# Side-chain swaps in a nanobody against the toxin YoeB

A glycine in a loop of the bacterial toxin YoeB marked the site studied here. With no side chain to cover its backbone, it was touched by all three binding loops (CDRs) of the starting nanobody. Around it lay aromatic rings, nonpolar strand residues and several charged groups.

Target sequence: MISFRERAWDDYLFWQQTNKAIHKRINLLIKDIQRNPFEGIGKPEPLKYEFSGFWSRRIDDEHRLVYTFIDDNLIIVQCRYHY

Starting nanobody: EVQLLESGGGEVQPGGSLRLSCAASGFTVSSRPMSWYRQAPGKQREWVSTIFQGDYTDYAESVKGRFTISRDNAKNTLYLQMSSLRAEDTAVYYCATISLEDSGPDLGIKTYWGQGTLVTVKP

Folding the sequences together gives this model.
């Protein structure tokens, strides 16, 4: 199951309405995360310190897809801007 | 309700070993990232290690090669195997996990902490 937190859903709809290429990139990243949670495209990195427990993938230079897994759910917490 | 209870702390000589345990309830330890943190007297709490689903592990540089994070899914328990202990490893060690938060500004996810277990490395 894939769940978007409220911020991430707002980000996702923003991209769907404003930038088709970024929206498609996010979709590719999510599919890759489902196959390879911690390896693959977008330079996956575990986040540290106050963000420990999360991972990121690069959307582009400015934007990151931030995610974690809770109770076997892929949780998307942000997909616009840097964390 | 998420609950975390650390145990296994104590006094140990430099170069010694200790295994910390964190009994979890309210969730399955294999279903979330699980972390160890520590806080030395007068210092800020610092991250030590995290284990993710699929047993991907990550460590702070100061403990890499000396500490091993692991878990036992049947006992729903997180472990930290510490070896080659040094005086600077003296701290209260905390088990932590993340949970979804209905209210919360930062990403809508909150860290839950145990009460801590004291590790003292003596001369």

Nothing was tested at the bench: the structures and all effects on binding were computed. Residues are numbered sequentially along each chain, not by an antibody scheme. Each mutant was made from the current lead, the best design up to that point, and compared with it.

## L100P

In CDR3, L100 rested against the target's R5, I70 and I75. Swapping it for proline gave a better predicted binder, which became the current lead. P100 kept only the contact with I70, and the binder's Y56 lost touch with the target's F38. These contacts did not explain the gain, though proline may have helped by restricting the loop to a suitable shape.

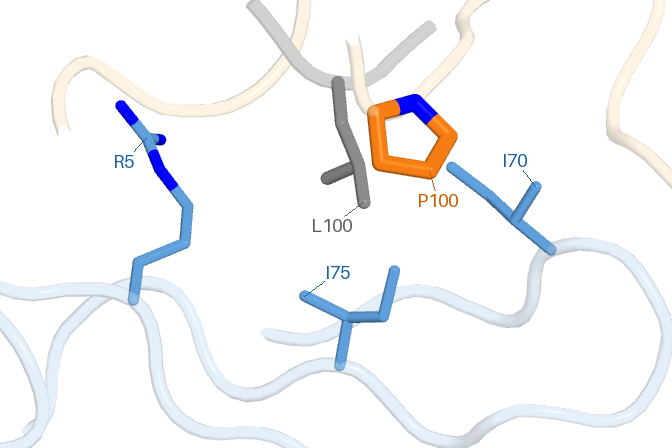
L100P beside the target's R5, I70 and I75, with the old side chain gray, the new one orange and target residues blue. Throughout, dashed lines are the polar contacts of just the one model drawn; some don't hold up in repeat predictions, and the text doesn't count them.

## F52Y and I98L

F52 in CDR2 lay on the target's P46, G53 and W55, while I98 in CDR3 met G53, F54, T68 and I70. The mutant carrying F52Y and I98L ranked higher, and both swaps were carried forward. Each new side chain kept the old partners, and Y52 added a hydrogen bond to the backbone of G53, although the binder's S35 lost one to the target's S52. A hydroxyl reaching the accessible glycine backbone was a plausible benefit, but neither swap was tried alone.

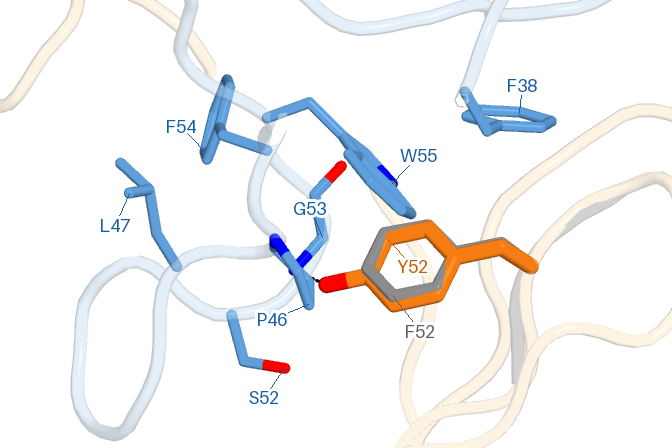
F52Y among target residues including P46, G53 and W55.

## Y52Q and Y56N

Two CDR2 tyrosines were swapped for amides. Y52 had covered the target's P46, G53 and W55, and Y56 had touched F38 and W55. By the model, this mutant was far less likely to bind. Q52 lost P46 and the hydrogen bond to G53, while N56 only grazed its partners. This ring-rich patch probably needed broad, flat side chains, though the cost could not be divided between the swaps.

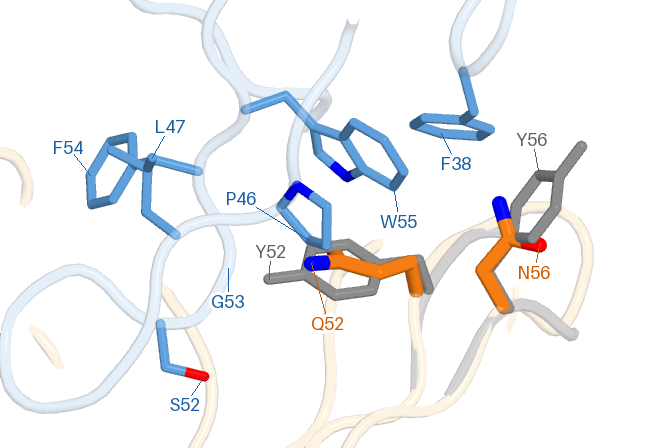
Y52Q and Y56N facing the target's F38, P46, G53 and W55.

## R32K

R32 in CDR1 leaned on the target's I70 and D71 and formed a salt bridge with the latter. Lysine in its place was predicted to weaken binding. K32 still touched I70 but made no salt bridge. The binder's L98 also lost I70, while its S31 settled against D71. Positive charge alone seemed insufficient, perhaps because arginine's longer reach and forked tip suited the carboxylate better.

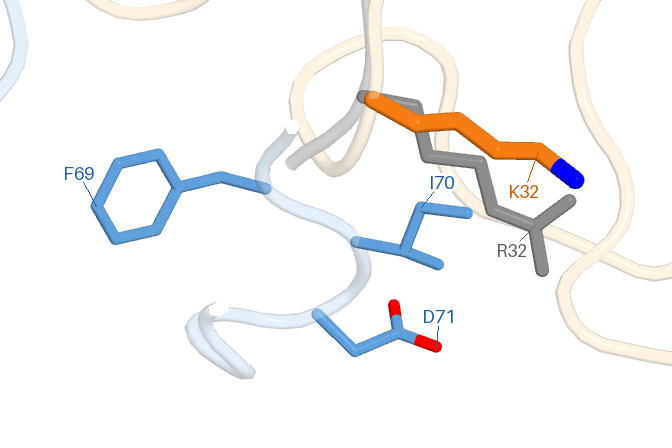
R32K next to the target's F69, I70 and D71.

## E101Y

E101 in CDR3, which only brushed the target's R5, was swapped for tyrosine. The ranking stayed about the same, and the current lead was retained. Y101 made just a glancing contact with the target's D71. Elsewhere, the binder's S103 gained a hydrogen bond to R5, and its I109 lost the target's I75. Position 101 appeared too peripheral for either side chain to matter much.

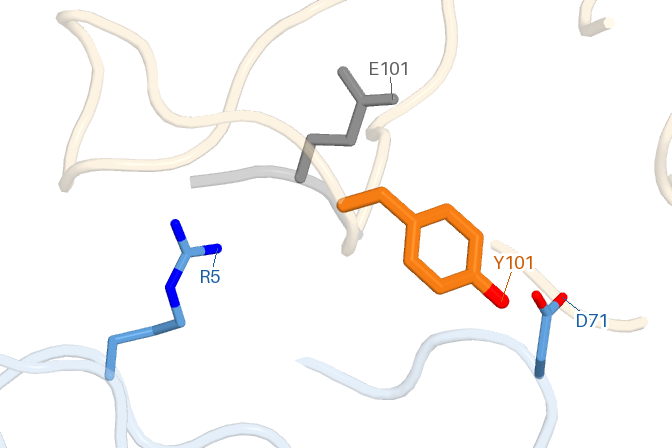
E101Y with the target's R5 and D71.

## L107F

Farther along CDR3, L107 touched the target's F51, F54 and V77. A phenylalanine here was superior by the score, and this mutant became the current lead. F107 kept those partners and also reached L47, V66 and Y83, although the binder's I109 gave up the target's I70 and I75. The larger ring probably filled a hydrophobic hollow that leucine had only partly occupied.

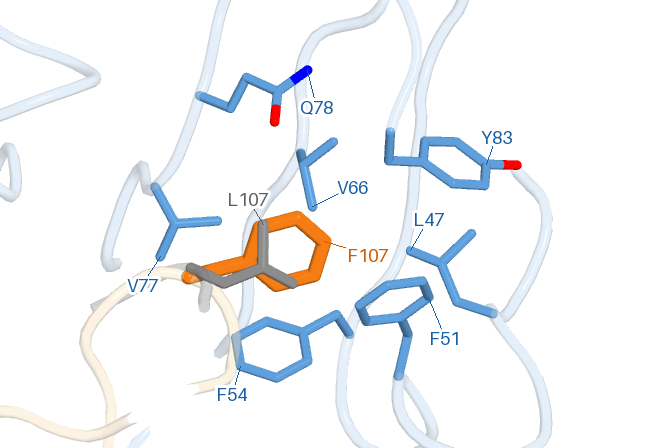
L107F amid the target's L47, F51, F54, V66, V77 and Y83.

## T50N

T50 in CDR2 formed a hydrogen bond with the target's S52. Replacing it with asparagine produced a poorer predicted binder. N50 also bonded to S52, so the contacts offered no explanation. Threonine's compact, branched shape may simply have fitted the space better.

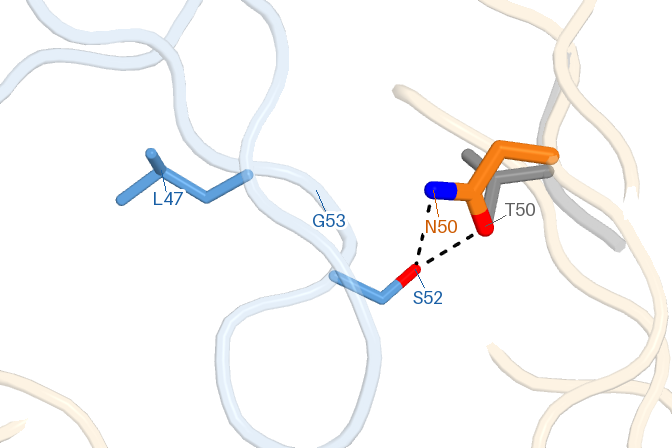
T50N near the target's L47, S52 and G53.

## I109M

Methionine was tried in place of I109, a CDR3 residue lying against the target's F54 and V77. The model found the mutant about as likely to bind as the current lead, which kept its isoleucine. M109 held on to F54 and exchanged V77 for I70. One nonpolar contact apparently made up for another.

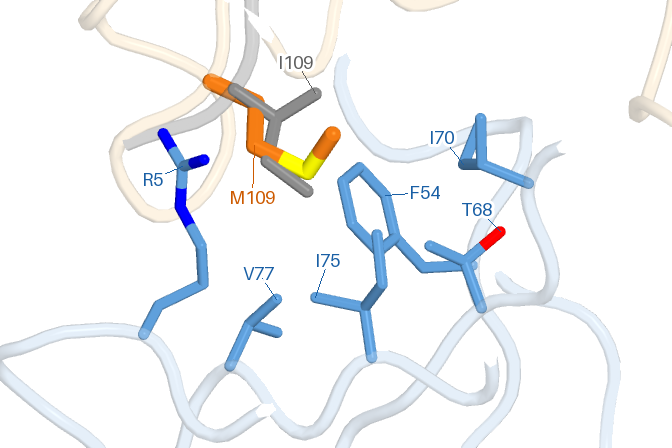
I109M with target residues including F54, I70 and V77.

## L98N

The binder's L98 spanned the target's G53, F54, T68 and I70. With asparagine there, the design ranked lower. N98 touched only F54, and the binder's R32 no longer packed against the target's D71. Asparagine resembles leucine in outline but is polar, and it was probably a poor match for this largely nonpolar surface.

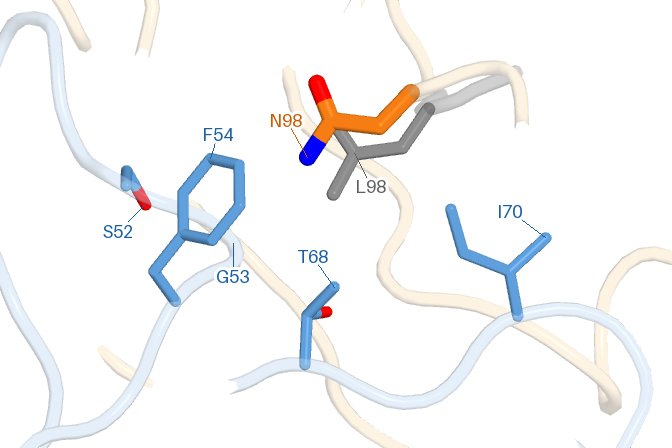
L98N beside the target's G53, F54, T68 and I70.

## T50I

The binder's T50, hydrogen-bonded to the target's S52, was next swapped for isoleucine. This mutant was inferior by the score. I50 pressed against S52 without a hydrogen bond, and the framework residue W47 lost contact with the target's K48. Asparagine had kept the bond without the shape, and isoleucine kept the branching without the bond, which suggested that the position needed both.

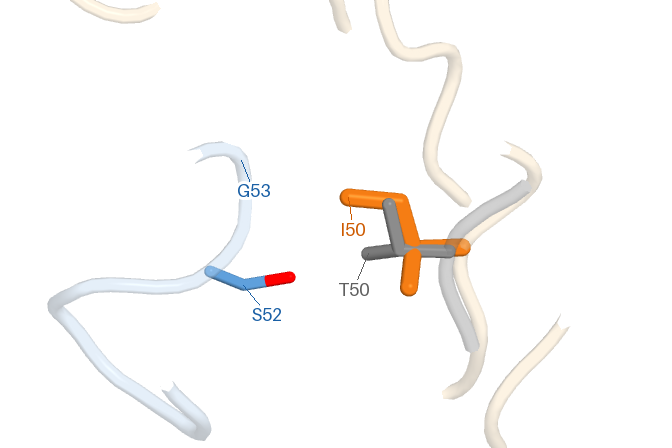
T50I next to the target's S52 and G53.

## P33T

P33 in CDR1 sat directly on the target's G53. The swap to threonine was predicted to weaken binding greatly. T33 still touched G53, while the binder's Q53 lost the target's F38 and its I109 gained I70. Such modest shifts did not account for so large a drop. Proline may have held CDR1 in shape, or its ring may have fitted the bare glycine especially closely.

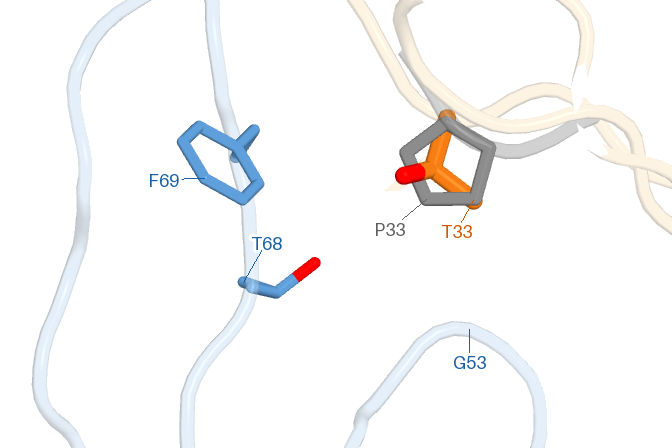
P33T with the target's G53, T68 and F69.

## S31Y and R32K

Both swaps fell in CDR1. S31 held the target's D71 through a backbone-to-backbone hydrogen bond and a further one to the side chain, while R32 supplied the salt bridge and touched I70. The mutant was less likely to bind, by the model. Y31 kept the backbone bond and lay against D71, but the other bond and the salt bridge disappeared. The binder's L98 again lost I70, and its Y52 gained the target's F38. Since R32K had ranked lower alone, the effect of S31Y remained uncertain.

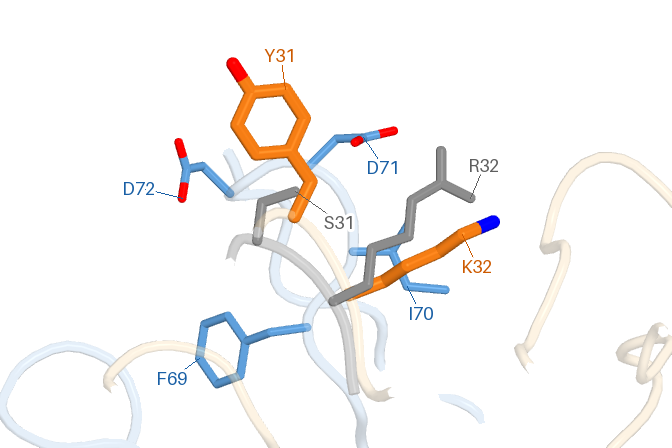
S31Y and R32K along the target's F69, I70, D71 and D72.

## S31R and Y52R

Arginine replaced both S31, a partner of the target's D71, and Y52, which rested on the target's P46, G53 and W55. The result was a much poorer predicted binder. R31 kept only the backbone hydrogen bond to D71 but gained a salt bridge with the neighboring D72. R52 still met P46 and W55, yet left G53 and bonded to the backbone of the target's L47. As in the Y52Q mutant, losing the ring at 52 was a likely cause, though a second swap clouded each case.

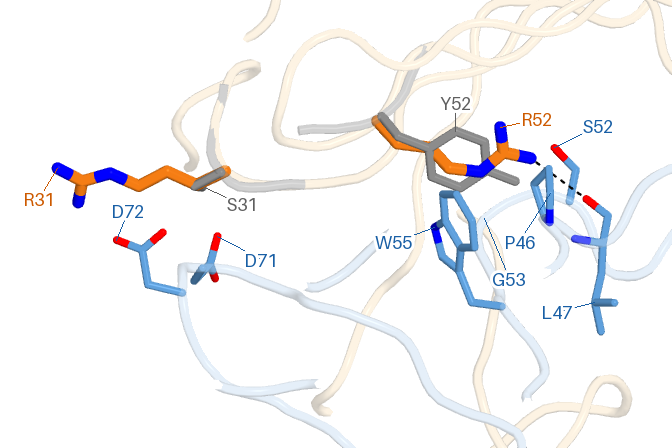
S31R and Y52R with target residues including P46, L47, G53, W55, D71 and D72.

## F27M

F27 in CDR1 had only a faint contact with the target's D71. Swapping it for methionine left predicted binding essentially unchanged, and the current lead stood. M27 made no consistent contact with the target, so the position probably lay outside the working interface.

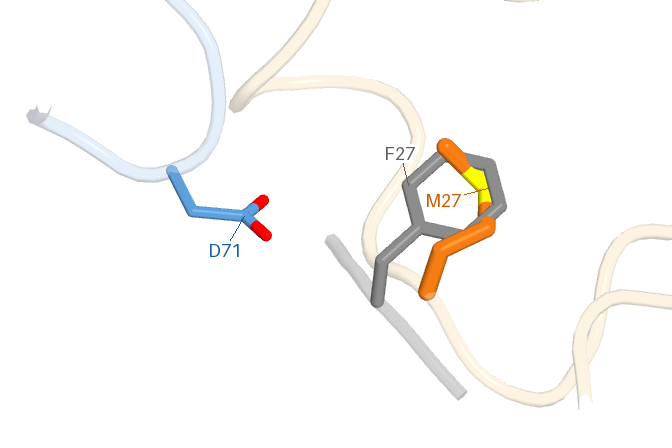
F27M and the target's D71.

## F107L and I109F

This pair of swaps moved the aromatic ring along CDR3. F107 had occupied the hollow lined by the target's L47, F51, F54, V66, V77 and Y83, and I109 had touched F54 and V77. The mutant ranked lower. L107 reached only F51, F54 and V77, whereas F109 spread over the target's R5, T68, I70, I75 and V77, and the binder's L98 lost T68. Given the earlier result for L107F, the wider contact at 109 seemingly failed to repay a partly emptied hollow.

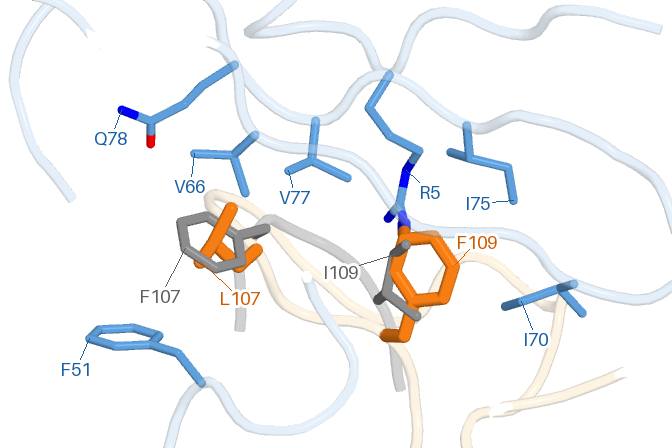
F107L and I109F among the target's R5, F51, V66, I70, I75 and V77.

## F107N

The binder's F107, seated in that same hollow, was swapped for asparagine. By the score, the mutant was inferior to the current lead. N107 lost all of the ring's packing and made only a backbone hydrogen bond to the target's R5, while the binder's I109 parted from V77. A small polar amide presumably had little to gain among nonpolar side chains.

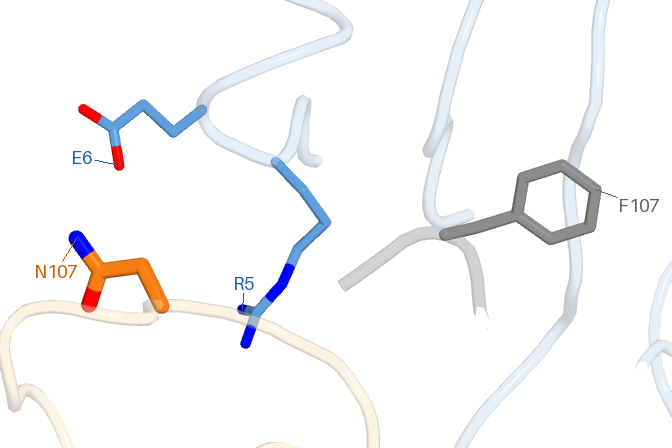
F107N near the target's R5 and E6, with the old binder laid onto the new pose.

## R32Y and D102E

The binder's R32 touched the target's I70 and paired with D71, whereas D102 in CDR3 scarcely reached the target's R5. Together, R32Y and D102E were predicted to weaken binding. Y32 lay against I70 and D71 without a salt bridge, and the binder's S31 lost a hydrogen bond to D71. E102 remained marginal. Elsewhere, the binder's Y52 and Q53 gained the target's F38 and F69, respectively, and its I109 lost V77. The loss of polar contacts at D71 was the likelier cause, in keeping with R32K, but the swaps were not separated.

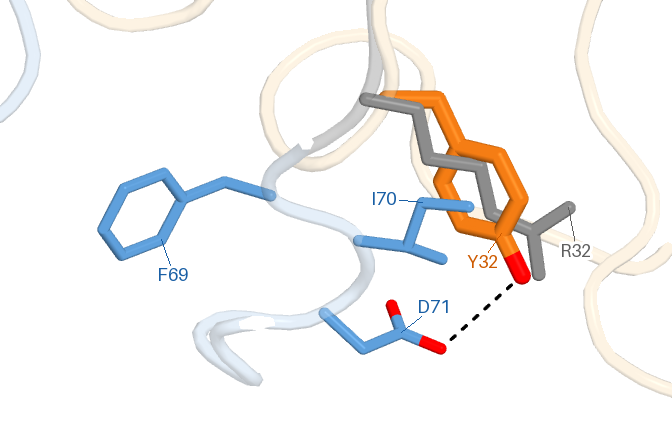
R32Y beside the target's F69, I70 and D71.

## What the predictions favored

The best design carried F52Y, I98L, L100P and L107F. It ranked far higher than the start, and its interface was predicted with confidence.

Final nanobody: EVQLLESGGGEVQPGGSLRLSCAASGFTVSSRPMSWYRQAPGKQREWVSTIYQGDYTDYAESVKGRFTISRDNAKNTLYLQMSSLRAEDTAVYYCATLSPEDSGPDFGIKTYWGQGTLVTVKP

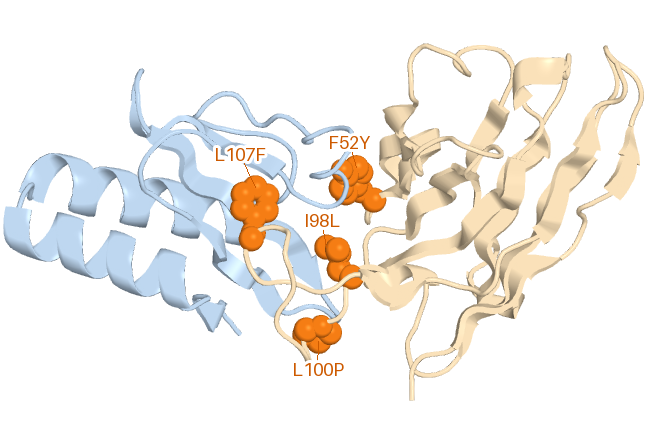
The whole final complex, with the target pale blue, the binder pale orange and side chains that differ from the start as orange spheres.

The predictions favored a binder that enclosed the target's G53 with proline at 33, tyrosine at 52 and an aliphatic residue such as leucine at 98, with a further tyrosine at 56 against the target's W55. At binder position 107, they preferred phenylalanine to leucine or asparagine for the hydrophobic hollow. The favored polar partners were specific: arginine at 32, alongside serine at 31, for the target's D71, and threonine at 50 for its S52. Proline was preferred to leucine at binder position 100, while 27, 101 and 109 each tolerated a single swap.

The changes to avoid, by the model, were putting polar side chains on the nonpolar patches, removing the binder's P33, and treating near relatives of its R32 or T50 as equivalents. New contacts elsewhere did not rescue mutants that had given up the ring at 52 or 107.